Nanobody design against large ribosomal subunit protein bL21

The target was large ribosomal subunit protein bL21 from the Terrabacteria group: MAYAIIETGGKQLRVEPGRFYDVERLPIEPEGTIDLEQVLLVQTDSQVHVGQPYVSGAVVSGTVMEHRRGPKVIVYKMRPKKKTRRKKGHRQELTRIMINEIRLNGESLGG

Starting nanobody, numbered sequentially along the chain: QVQLVESGGGLVQTGGSLRLSCAASGRTEDIYYMGWFRQAPGKEREFVSSINWFTGGTFYANSVKGRFTISRDNAKNTVYLQMNSLKAEDTAVYYCAATLLRRRSGRYVLSEYYWGQGTQVTVSS

Predicted structure:
Amino acid sequence: MAYAIIETGGKQLRVEPGRFYDVERLPIEPEGTIDLEQVLLVQTDSQVHVGQPYVSGAVVSGTVMEHRRGPKVIVYKMRPKKKTRRKKGHRQELTRIMINEIRLNGESLGG
Amino acid sequence: QVQLVESGGGLVQTGGSLRLSCAASGRTEDIYYMGWFRQAPGKEREFVSSINWFTGGTFYANSVKGRFTISRDNAKNTVYLQMNSLKAEDTAVYYCAATLLRRRSGRYVLSEYYWGQGTQVTVSS
């Protein structure tokens, strides 16, 4: 069973083929495919490939499933001037992708 | 494919502020993220902040939230990092970074980061 760690929006995400994940919104229509080259680590059954910072020749391939907005976060209330600042709520724009495969130097490592 | 030029680094006292700028040139129409990383002597490069060029959404490392603000000027393909309440541990070379989302043969490719040359930020007491 292979997995990879990819970098997305300054965060790391552990991904496996055949699973879906939410990432920052991508300008790609549903059913569009994307190759992600920001691969920090690839784990195979026998080896771990650690990037410096990225694993050379590693690509994570996915298919856009849908675009969505994340859950609404807590909204701070507006208050008269004091030590507390207003913090407005926001729903992050997201894209759900199905991970199709992890490739290393052109070789598929699983699905 | 994209060139990144940082400016605005320097020496500043603890509690002070600096504003970094990064101007992109070249294939700027493909930019998906722009942002900042930093590297202190003897340490690994670490993420600081980024802005999604498509949505305008911003991200921050926990160590800088509330103190740093990233912003952009789309007309100039420039990203800014306003650094307030600077601490000694913010001392590092700050690198501008960008990723491109390009379409090739009906597929999209999100590139590895392209990097600037870096600008030194030194915070002294």
């Amino acid at each position: 069973m292979a997995y990879a760690i990819i970098e997305t929006g300054g965060k790391q995400l552990r991904v496996e083929p055949g699973r879906f994940y939410d990432v920052e919104r991508l300008p790609i229509e549903p059913e569009g495919t994307i190759d992600l080259e920001q691969v920090l680590l690839v784990q195979t059954d026998s080896q771990v490939h650690v990037g410096q910072p990225y694993v050379s020749g590693a690509v994570v391939s996915g298919t856009v499933m849908e675009h969505r907005r994340g859950p609404k976060v807590i909204v701070y209330k507006m208050r008269p001037k004091k030590k507390t600042r207003r913090k407005k709520g926001h729903r992050q724009e997201l894209t759900r992708i199905m991970i199709n495969e992890i490739r290393l130097n052109g070789e598929s490592l699983g699905g | 494919q994209v060139q990144l030029v940082e400016s605005g680094g320097g020496l500043v006292q603890t509690g002070g502020s600096l504003r970094l700028s990064c101007a992109a040139s070249g294939r700027t129409e493909d930019i998906y993220y722009m942002g900042w990383f930093r590297q202190a002597p003897g340490k690994e490069r670490e993420f600081v902040s980024s802005i999604n060029w498509f949505t305008g959404g911003t991200f921050y490392a926990n160590s800088v939230k509330g103190r740093f603000t990233i912003s952009r000027d789309n007309a100039k393909n420039t990203v800014y990092l306003q650094m307030n309440s600077l601490k000694a541990e913010d001392t590092a070379v700050y690198y501008c970074a960008a990723t491109l989302l390009r379409r090739r043969s009906g597929r999209y490719v999100l590139s590895e980061y392209y990097w600037g040359q870096g600008t030194q930020v030194t915070v002294s007491s």

All structures and binding outcomes here were computed, and none was measured in an experiment.

1. F59M+T99K was predicted to diminish binding. In the starting design, CDR2 Phe59 lay against the target's Gly9 and Glu24, while CDR3 Thr99 only grazed its Gln38. The candidate could not be placed reliably on the target, so the loss could not be traced to either change, and the starting design remained the baseline.

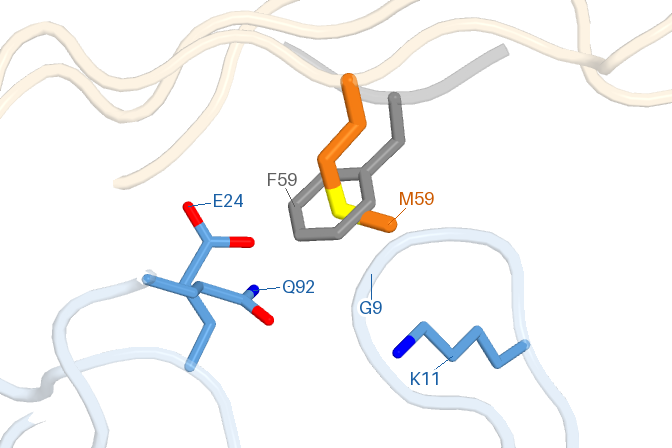
F59M near Gly9, Glu24 and Gln92, with the old side chain in gray, the new one in orange and target residues in blue. Dashes in these pictures mark polar contacts in a single prediction; the discussion ignores those that don't recur across predictions.

2. With Y33E, computed binding went up, and the candidate became the baseline. Tyr33 in CDR1 had rested on the target's Gly9, which the glutamate hardly reached, and the binder's Phe59 also lost touch with that glycine. These contacts did not explain the gain.

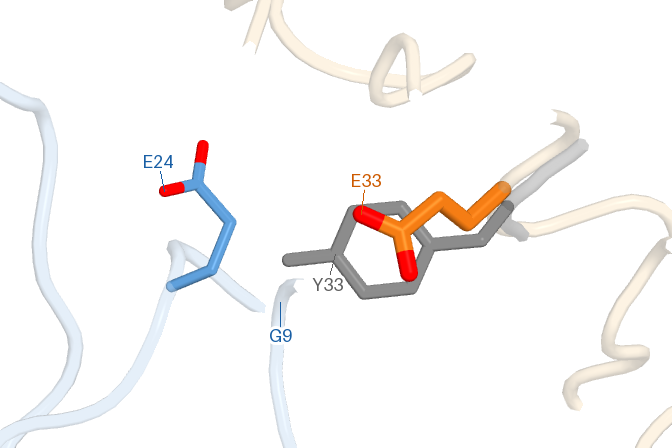
Y33E beside the target's Gly9 and Glu24.

3. S111N+Y113S was inferior by the score and was dropped. In CDR3, Asn111 traded the serine's backbone hydrogen bond to target Gln38 for a bond to Glu37. Ser113 bonded to Gln38 but gave up the tyrosine's packing against Gln38 and Tyr54, and the binder's Glu112 came away from Glu37 and Tyr54. The new polar contacts probably could not make up for the buried surface lost.

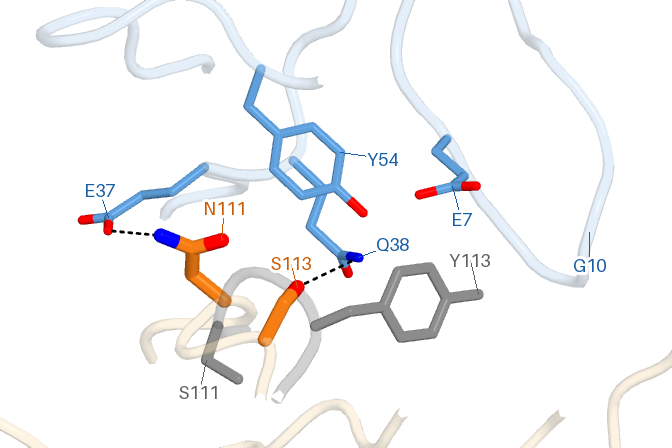
S111N+Y113S with the target's Glu37, Gln38 and Tyr54.

4. V109I left predicted affinity about level, and the baseline stood. Both valine and isoleucine at this CDR3 position leaned on the target's Glu37, and the extra carbon found no new partner.

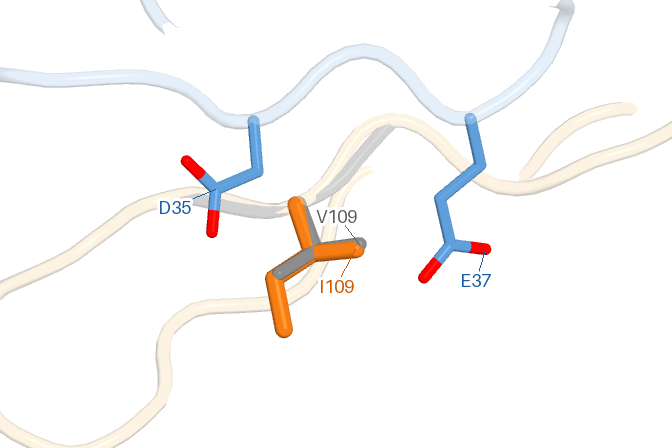
V109I near the target's Asp35 and Glu37.

5. T55S made no real difference to computed binding and was not kept. Thr55 in CDR2 touched the target's Arg25 and Glu93, whereas serine reached only Glu93, suggesting that the threonine methyl contributed little.

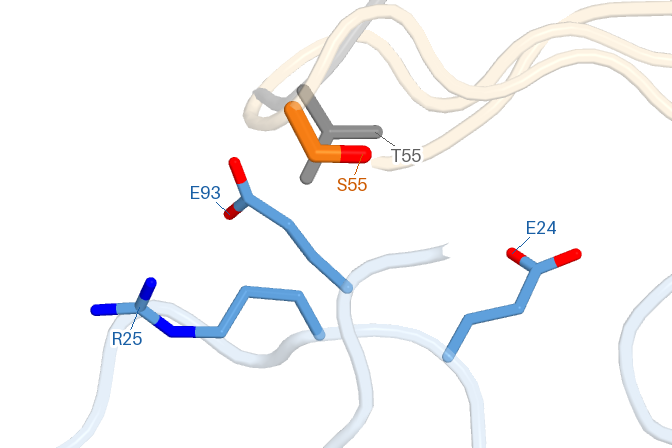
T55S with the target's Glu24, Arg25 and Glu93.

6. N52D+T99I+R104Y+Y108K was predicted to destabilize the complex severely and was discarded. In the baseline, Asn52 sat against target Glu24, and Tyr108 covered Ile28 and Ile34 while pairing its backbone with Thr33 and Asp35. Binder Thr99 made little contact and Arg104 none that persisted. No dependable binding mode emerged for the candidate. An acid beside Glu24 or a lysine over the isoleucines might have been unfavorable, but the four changes could not be separated.

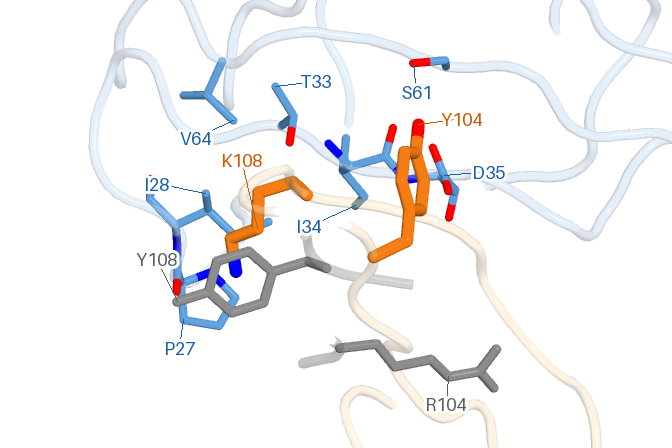
R104Y and Y108K, laid onto the baseline's pose, near the target's Ile28, Thr33, Ile34 and Asp35.

7. Y113R was predicted to boost binding and was carried forward. Arginine preserved the tyrosine's packing on the target's Gln38 and Tyr54, and added a salt bridge to Glu7 and a hydrogen bond to Tyr54. Its long stem apparently stood in for the ring while delivering a positive charge to an acidic partner. Elsewhere, binder Tyr32, Phe59 and Thr99 gained contacts with Glu24, Gly9 and Gln38, respectively, although binder Arg107 lost a hydrogen bond to Ser61.

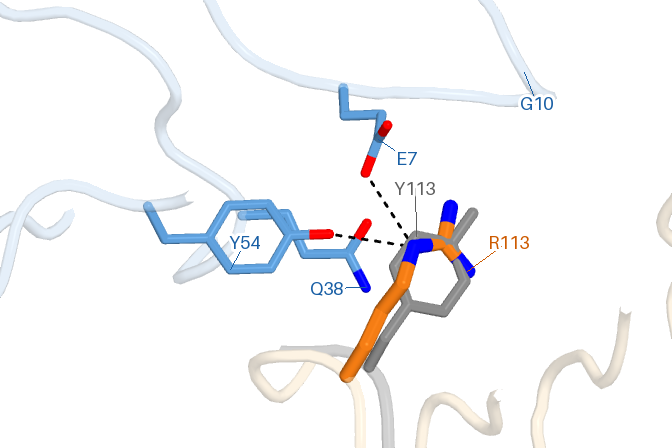
Y113R among the target's Glu7, Gln38 and Tyr54.

8. Predicted affinity rose with T99S+E112Q, which became the baseline. Ser99 maintained the threonine's hydrogen bond to target Gln38. Gln112 still lay against Glu37 and Tyr54, though without the glutamate's backbone hydrogen bond to Glu37. Removing a negative charge next to Glu37 plausibly relieved repulsion, but neither change was tested alone.

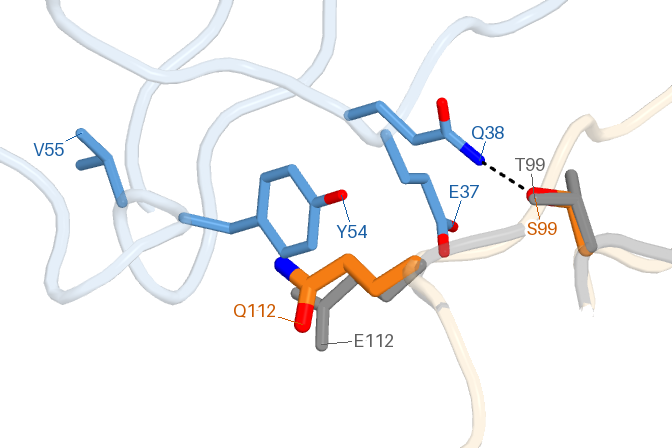
T99S+E112Q with the target's Glu37, Gln38 and Tyr54.

9. S111T was on a par with the baseline by the score and was not adopted. Threonine made the same hydrogen bond to target Gln38, as expected for a bond involving the backbone. The binder's Ser99 lost its own bond to Gln38 at no evident cost.

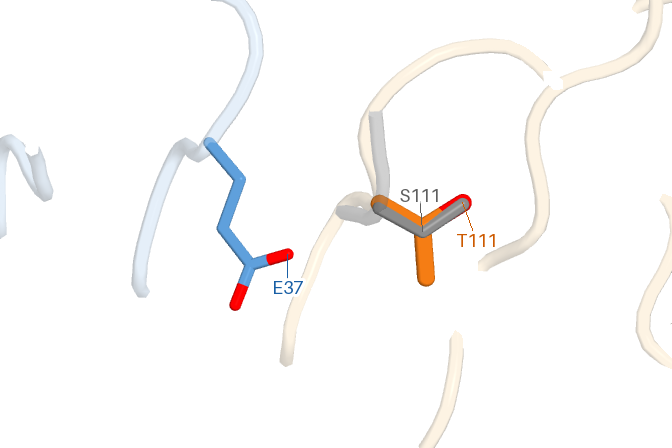
S111T beside the target's Glu37.

10. T55S, tried on the current baseline, again left computed binding essentially unchanged. This time serine retained both target contacts, Arg25 and Glu93, and binder Gln112 gained a hydrogen bond to the Glu37 backbone. Either small hydroxyl side chain seemed to serve, and threonine stayed.

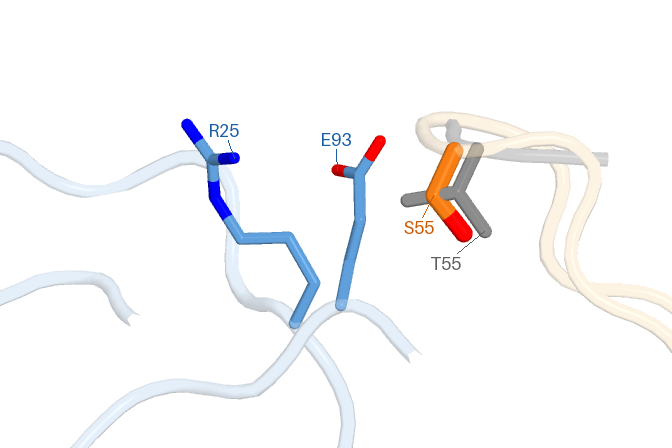
T55S with the target's Arg25 and Glu93.

11. F59L+L100R+R102I+S111T was superior by the score, and all four changes were kept. Leu59 held on to the target's Gly9 and Gln92 but not to Glu24, and Thr111 kept the backbone bond to Gln38. CDR3 positions 100 and 102 had no lasting target contact before or after. Binder Arg104 gained a salt bridge to Glu37 and Arg107 a hydrogen bond to Ser61, while Ser99 lost its bond to Gln38 and both Arg107 and Tyr108 lost theirs to Thr33. The benefit may have come indirectly from a resettled loop, though no single change could be credited.

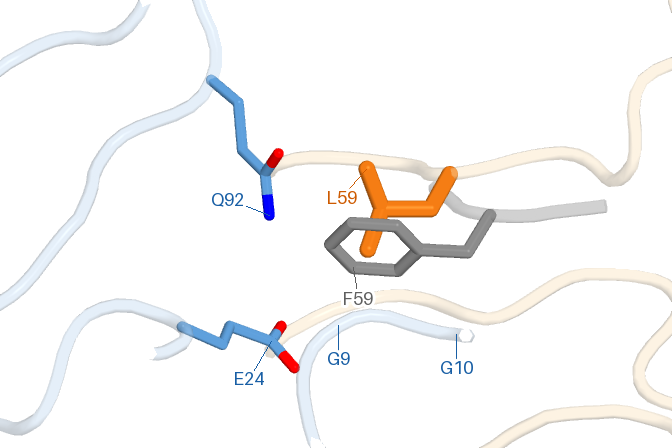
F59L near the target's Gly9, Glu24 and Gln92.

12. T111R was predicted neither to stabilize nor to destabilize the complex, and was set aside. Arg111 kept the backbone bond to target Gln38 and formed a salt bridge with Glu37, but binder Arg104 lost its bridge to that same glutamate. Amid other small rearrangements, one arginine seemed simply to have replaced another.

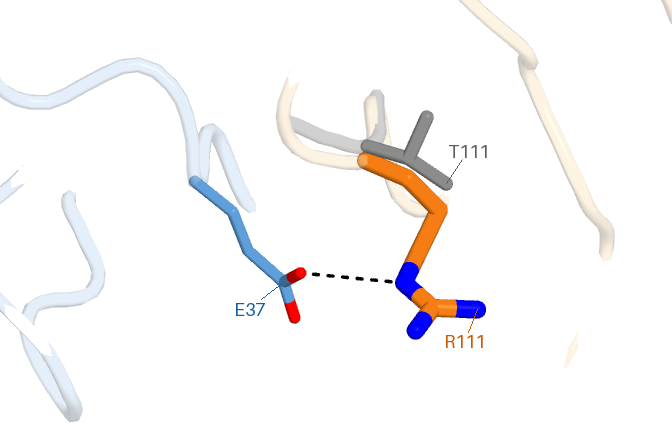
T111R beside the target's Glu37.

13. With N52L, predicted affinity held steady, so Asn52 remained in CDR2. Leucine still touched the target's Glu24 but could not hydrogen-bond to it as asparagine had. Binder Phe54 gained contact with Leu26, while Thr55 left Arg25 and Glu93. The asparagine's bond appeared dispensable.

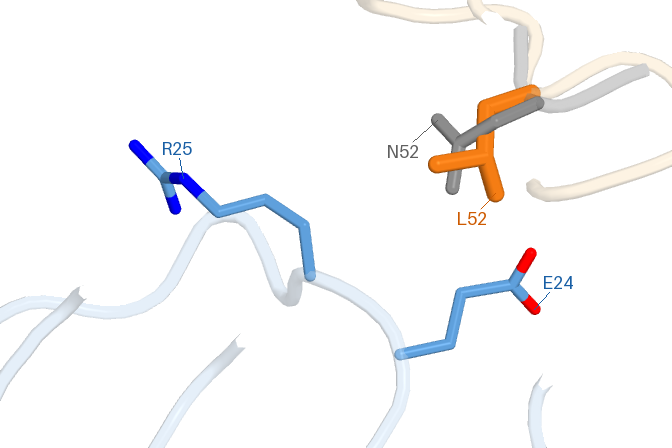
N52L with the target's Glu24 and Arg25.

14. Computed binding went down with N52K+V109R, and the baseline was retained. Lys52 formed a salt bridge with target Glu24, and Arg109 one with Glu37. However, CDR1 Tyr32 lost its hydrogen bond to the Glu24 backbone and its packing on Arg25 and Leu26. Exposed ion pairs often gain little in water, and these may not have paid for loosening the tyrosine.

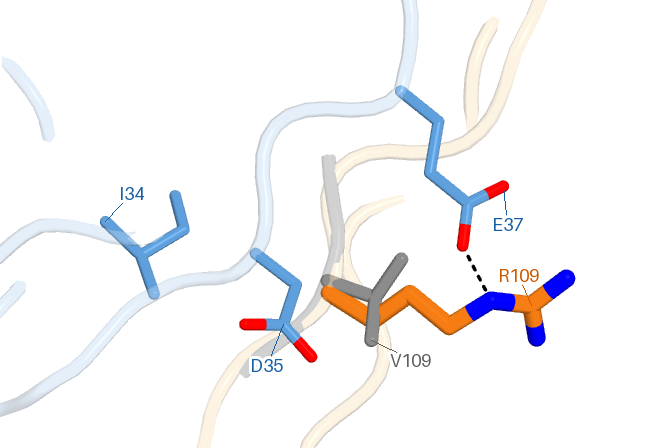
V109R near the target's Ile34, Asp35 and Glu37.

15. Y108D barely moved computed binding and was not taken forward. Aspartate lost the tyrosine's contact with target Ile34 but still touched Ile28 and kept the backbone pairing with Asp35. That so different a side chain was tolerated suggested that the main chain mattered more here than the ring.

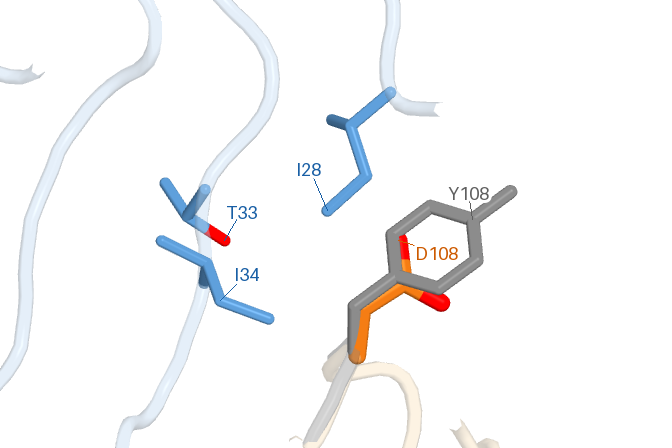
Y108D with the target's Ile28, Thr33 and Ile34.

16. Predicted affinity fell sharply with E33I+F54Y+L101N+L110I, and none of these was kept. Ile33 removed a negative charge near target Glu24, Tyr54 of the binder kept its contacts with Arg25 and Pro27, and Asn101 put a polar amide where leucine had met Pro27. Ile110 preserved the backbone bonds to Asp35 and Glu37 and reached Leu26 and Ile34 as well as Leu36. Binder Tyr32 lost Arg25, and Asn52 its bond to Glu24. A poorer match to the nonpolar proline may have contributed, but the contacts hardly accounted for so large a fall.

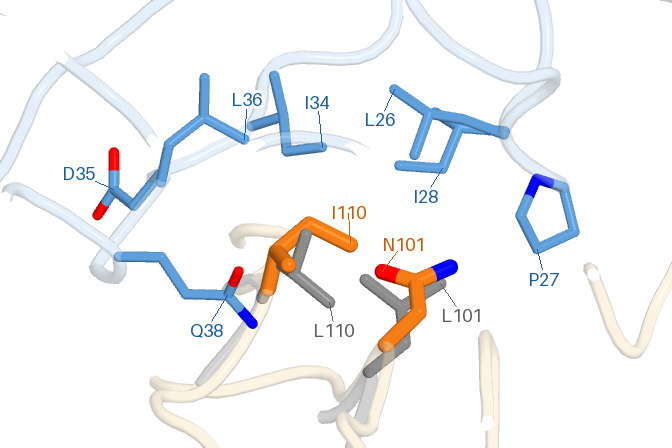
L101N and L110I with the target's Leu26, Pro27, Ile34 and Leu36.

17. S99I+L101V+R104A+R107M was far inferior by the score and was rejected. Ile99 pressed on target Gln38 and Val101 still met Pro27. Ala104, however, gave up the salt bridge to Glu37, and Met107 merely touched Asp35, where arginine had formed a salt bridge along with a hydrogen bond to Ser61. Binder Arg113 also lost its packing on Gln38 and Tyr54. Stripping two positive charges from this acidic stretch was a likely cause, although the bulkier residue at 99 could have shared the blame.

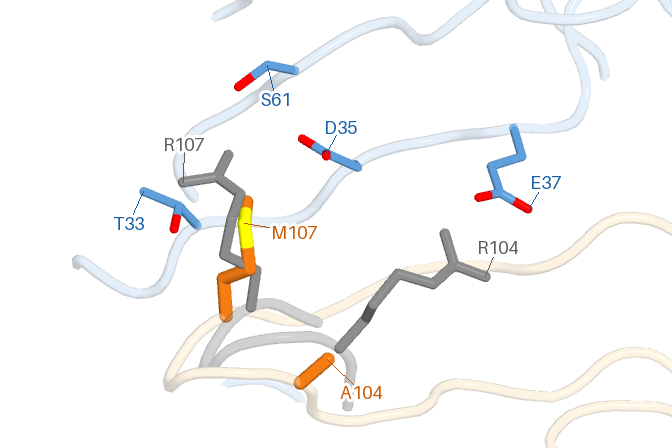
R104A and R107M near the target's Asp35, Glu37 and Ser61.

18. L110W was predicted to diminish binding, so leucine stayed. Tryptophan kept the backbone bonds to the target's Asp35 and Glu37 and extended from Leu36 to Leu26. Meanwhile binder Tyr32 lost its bond to the Glu24 backbone and its contact with Arg25, and Leu59 left Gln92. The indole was probably too large, nudging neighboring loops off the target.

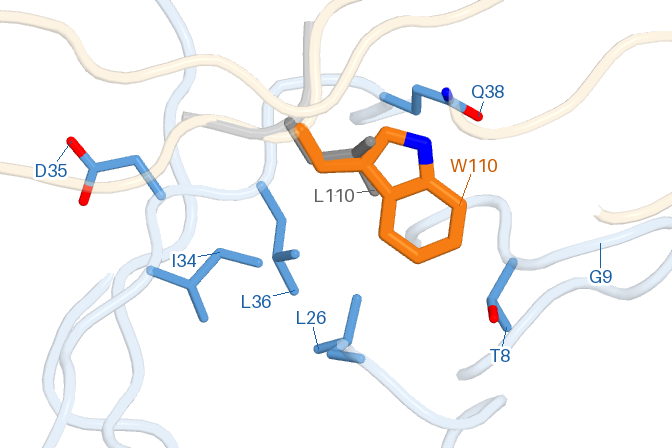
L110W among the target's Leu26, Asp35 and Leu36.

19. Y108W+V109A gave much the same predicted affinity, and the baseline stood. Trp108 touched target Ile28 but not Ile34 and kept the backbone pairing with Asp35, while Ala109 only brushed Ile34, Asp35 and Glu37. Neither original side chain appeared essential.

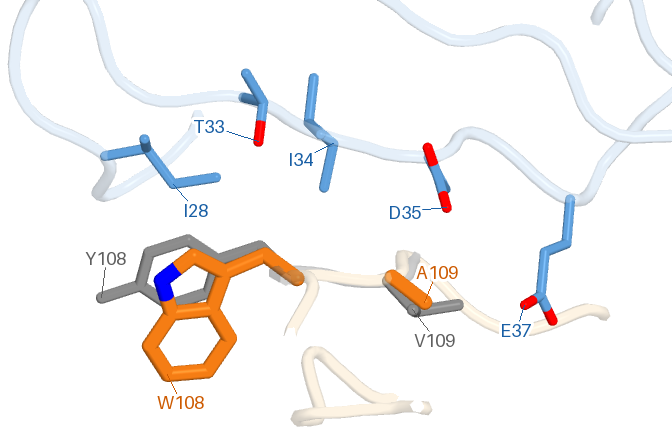
Y108W+V109A with the target's Ile28, Ile34, Asp35 and Glu37.

The best design was candidate 11, carrying Y33E+F59L+T99S+L100R+R102I+S111T+E112Q+Y113R. It was far superior to the start by the score, and its interface was predicted with confidence.

Final sequence: QVQLVESGGGLVQTGGSLRLSCAASGRTEDIYEMGWFRQAPGKEREFVSSINWFTGGTLYANSVKGRFTISRDNAKNTVYLQMNSLKAEDTAVYYCAASRLIRRSGRYVLTQRYWGQGTQVTVSS

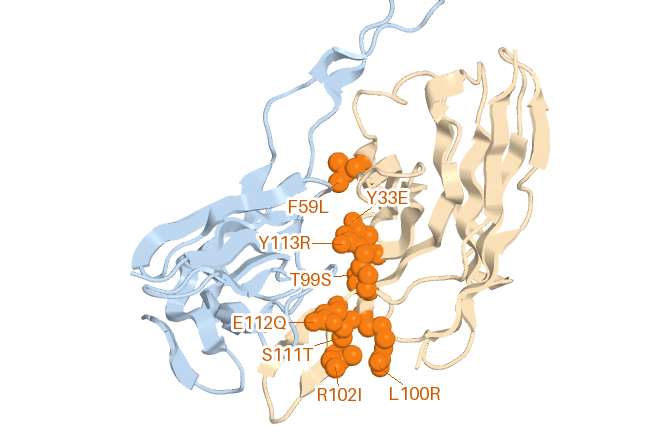
The final complex, with the target in pale blue, the binder in pale orange and the side chains that differ from the start as orange spheres.

The predictions favored a CDR3 running along the target's Asp35 to Gln38, held by backbone hydrogen bonds from binder positions 108, 110 and 111. The side chains at 108, 109 and 111 had considerable latitude, whereas at 110, against target Leu36, leucine was preferred to bulky tryptophan. Around this stretch, the models favored arginine at 113, reaching the target's Glu7 while covering Tyr54. With less certainty, they also favored arginines at 104 and 107 facing Glu37 and Asp35, neutral glutamine at 112 and a small residue at 99.

The other anchor was the target's Glu24 to Pro27, gripped by binder Tyr32 with nonpolar support from Phe54 and Leu101. Glutamate was preferred to tyrosine at binder position 33, for reasons the contacts did not reveal. The predictions argued against changes that loosened Tyr32 or stripped the CDR3 arginines facing target acids, and against adding salt bridges for their own sake: new ones accompanied better computed binding in some candidates, but not when they displaced an existing bridge or came at the expense of the Tyr32 contacts.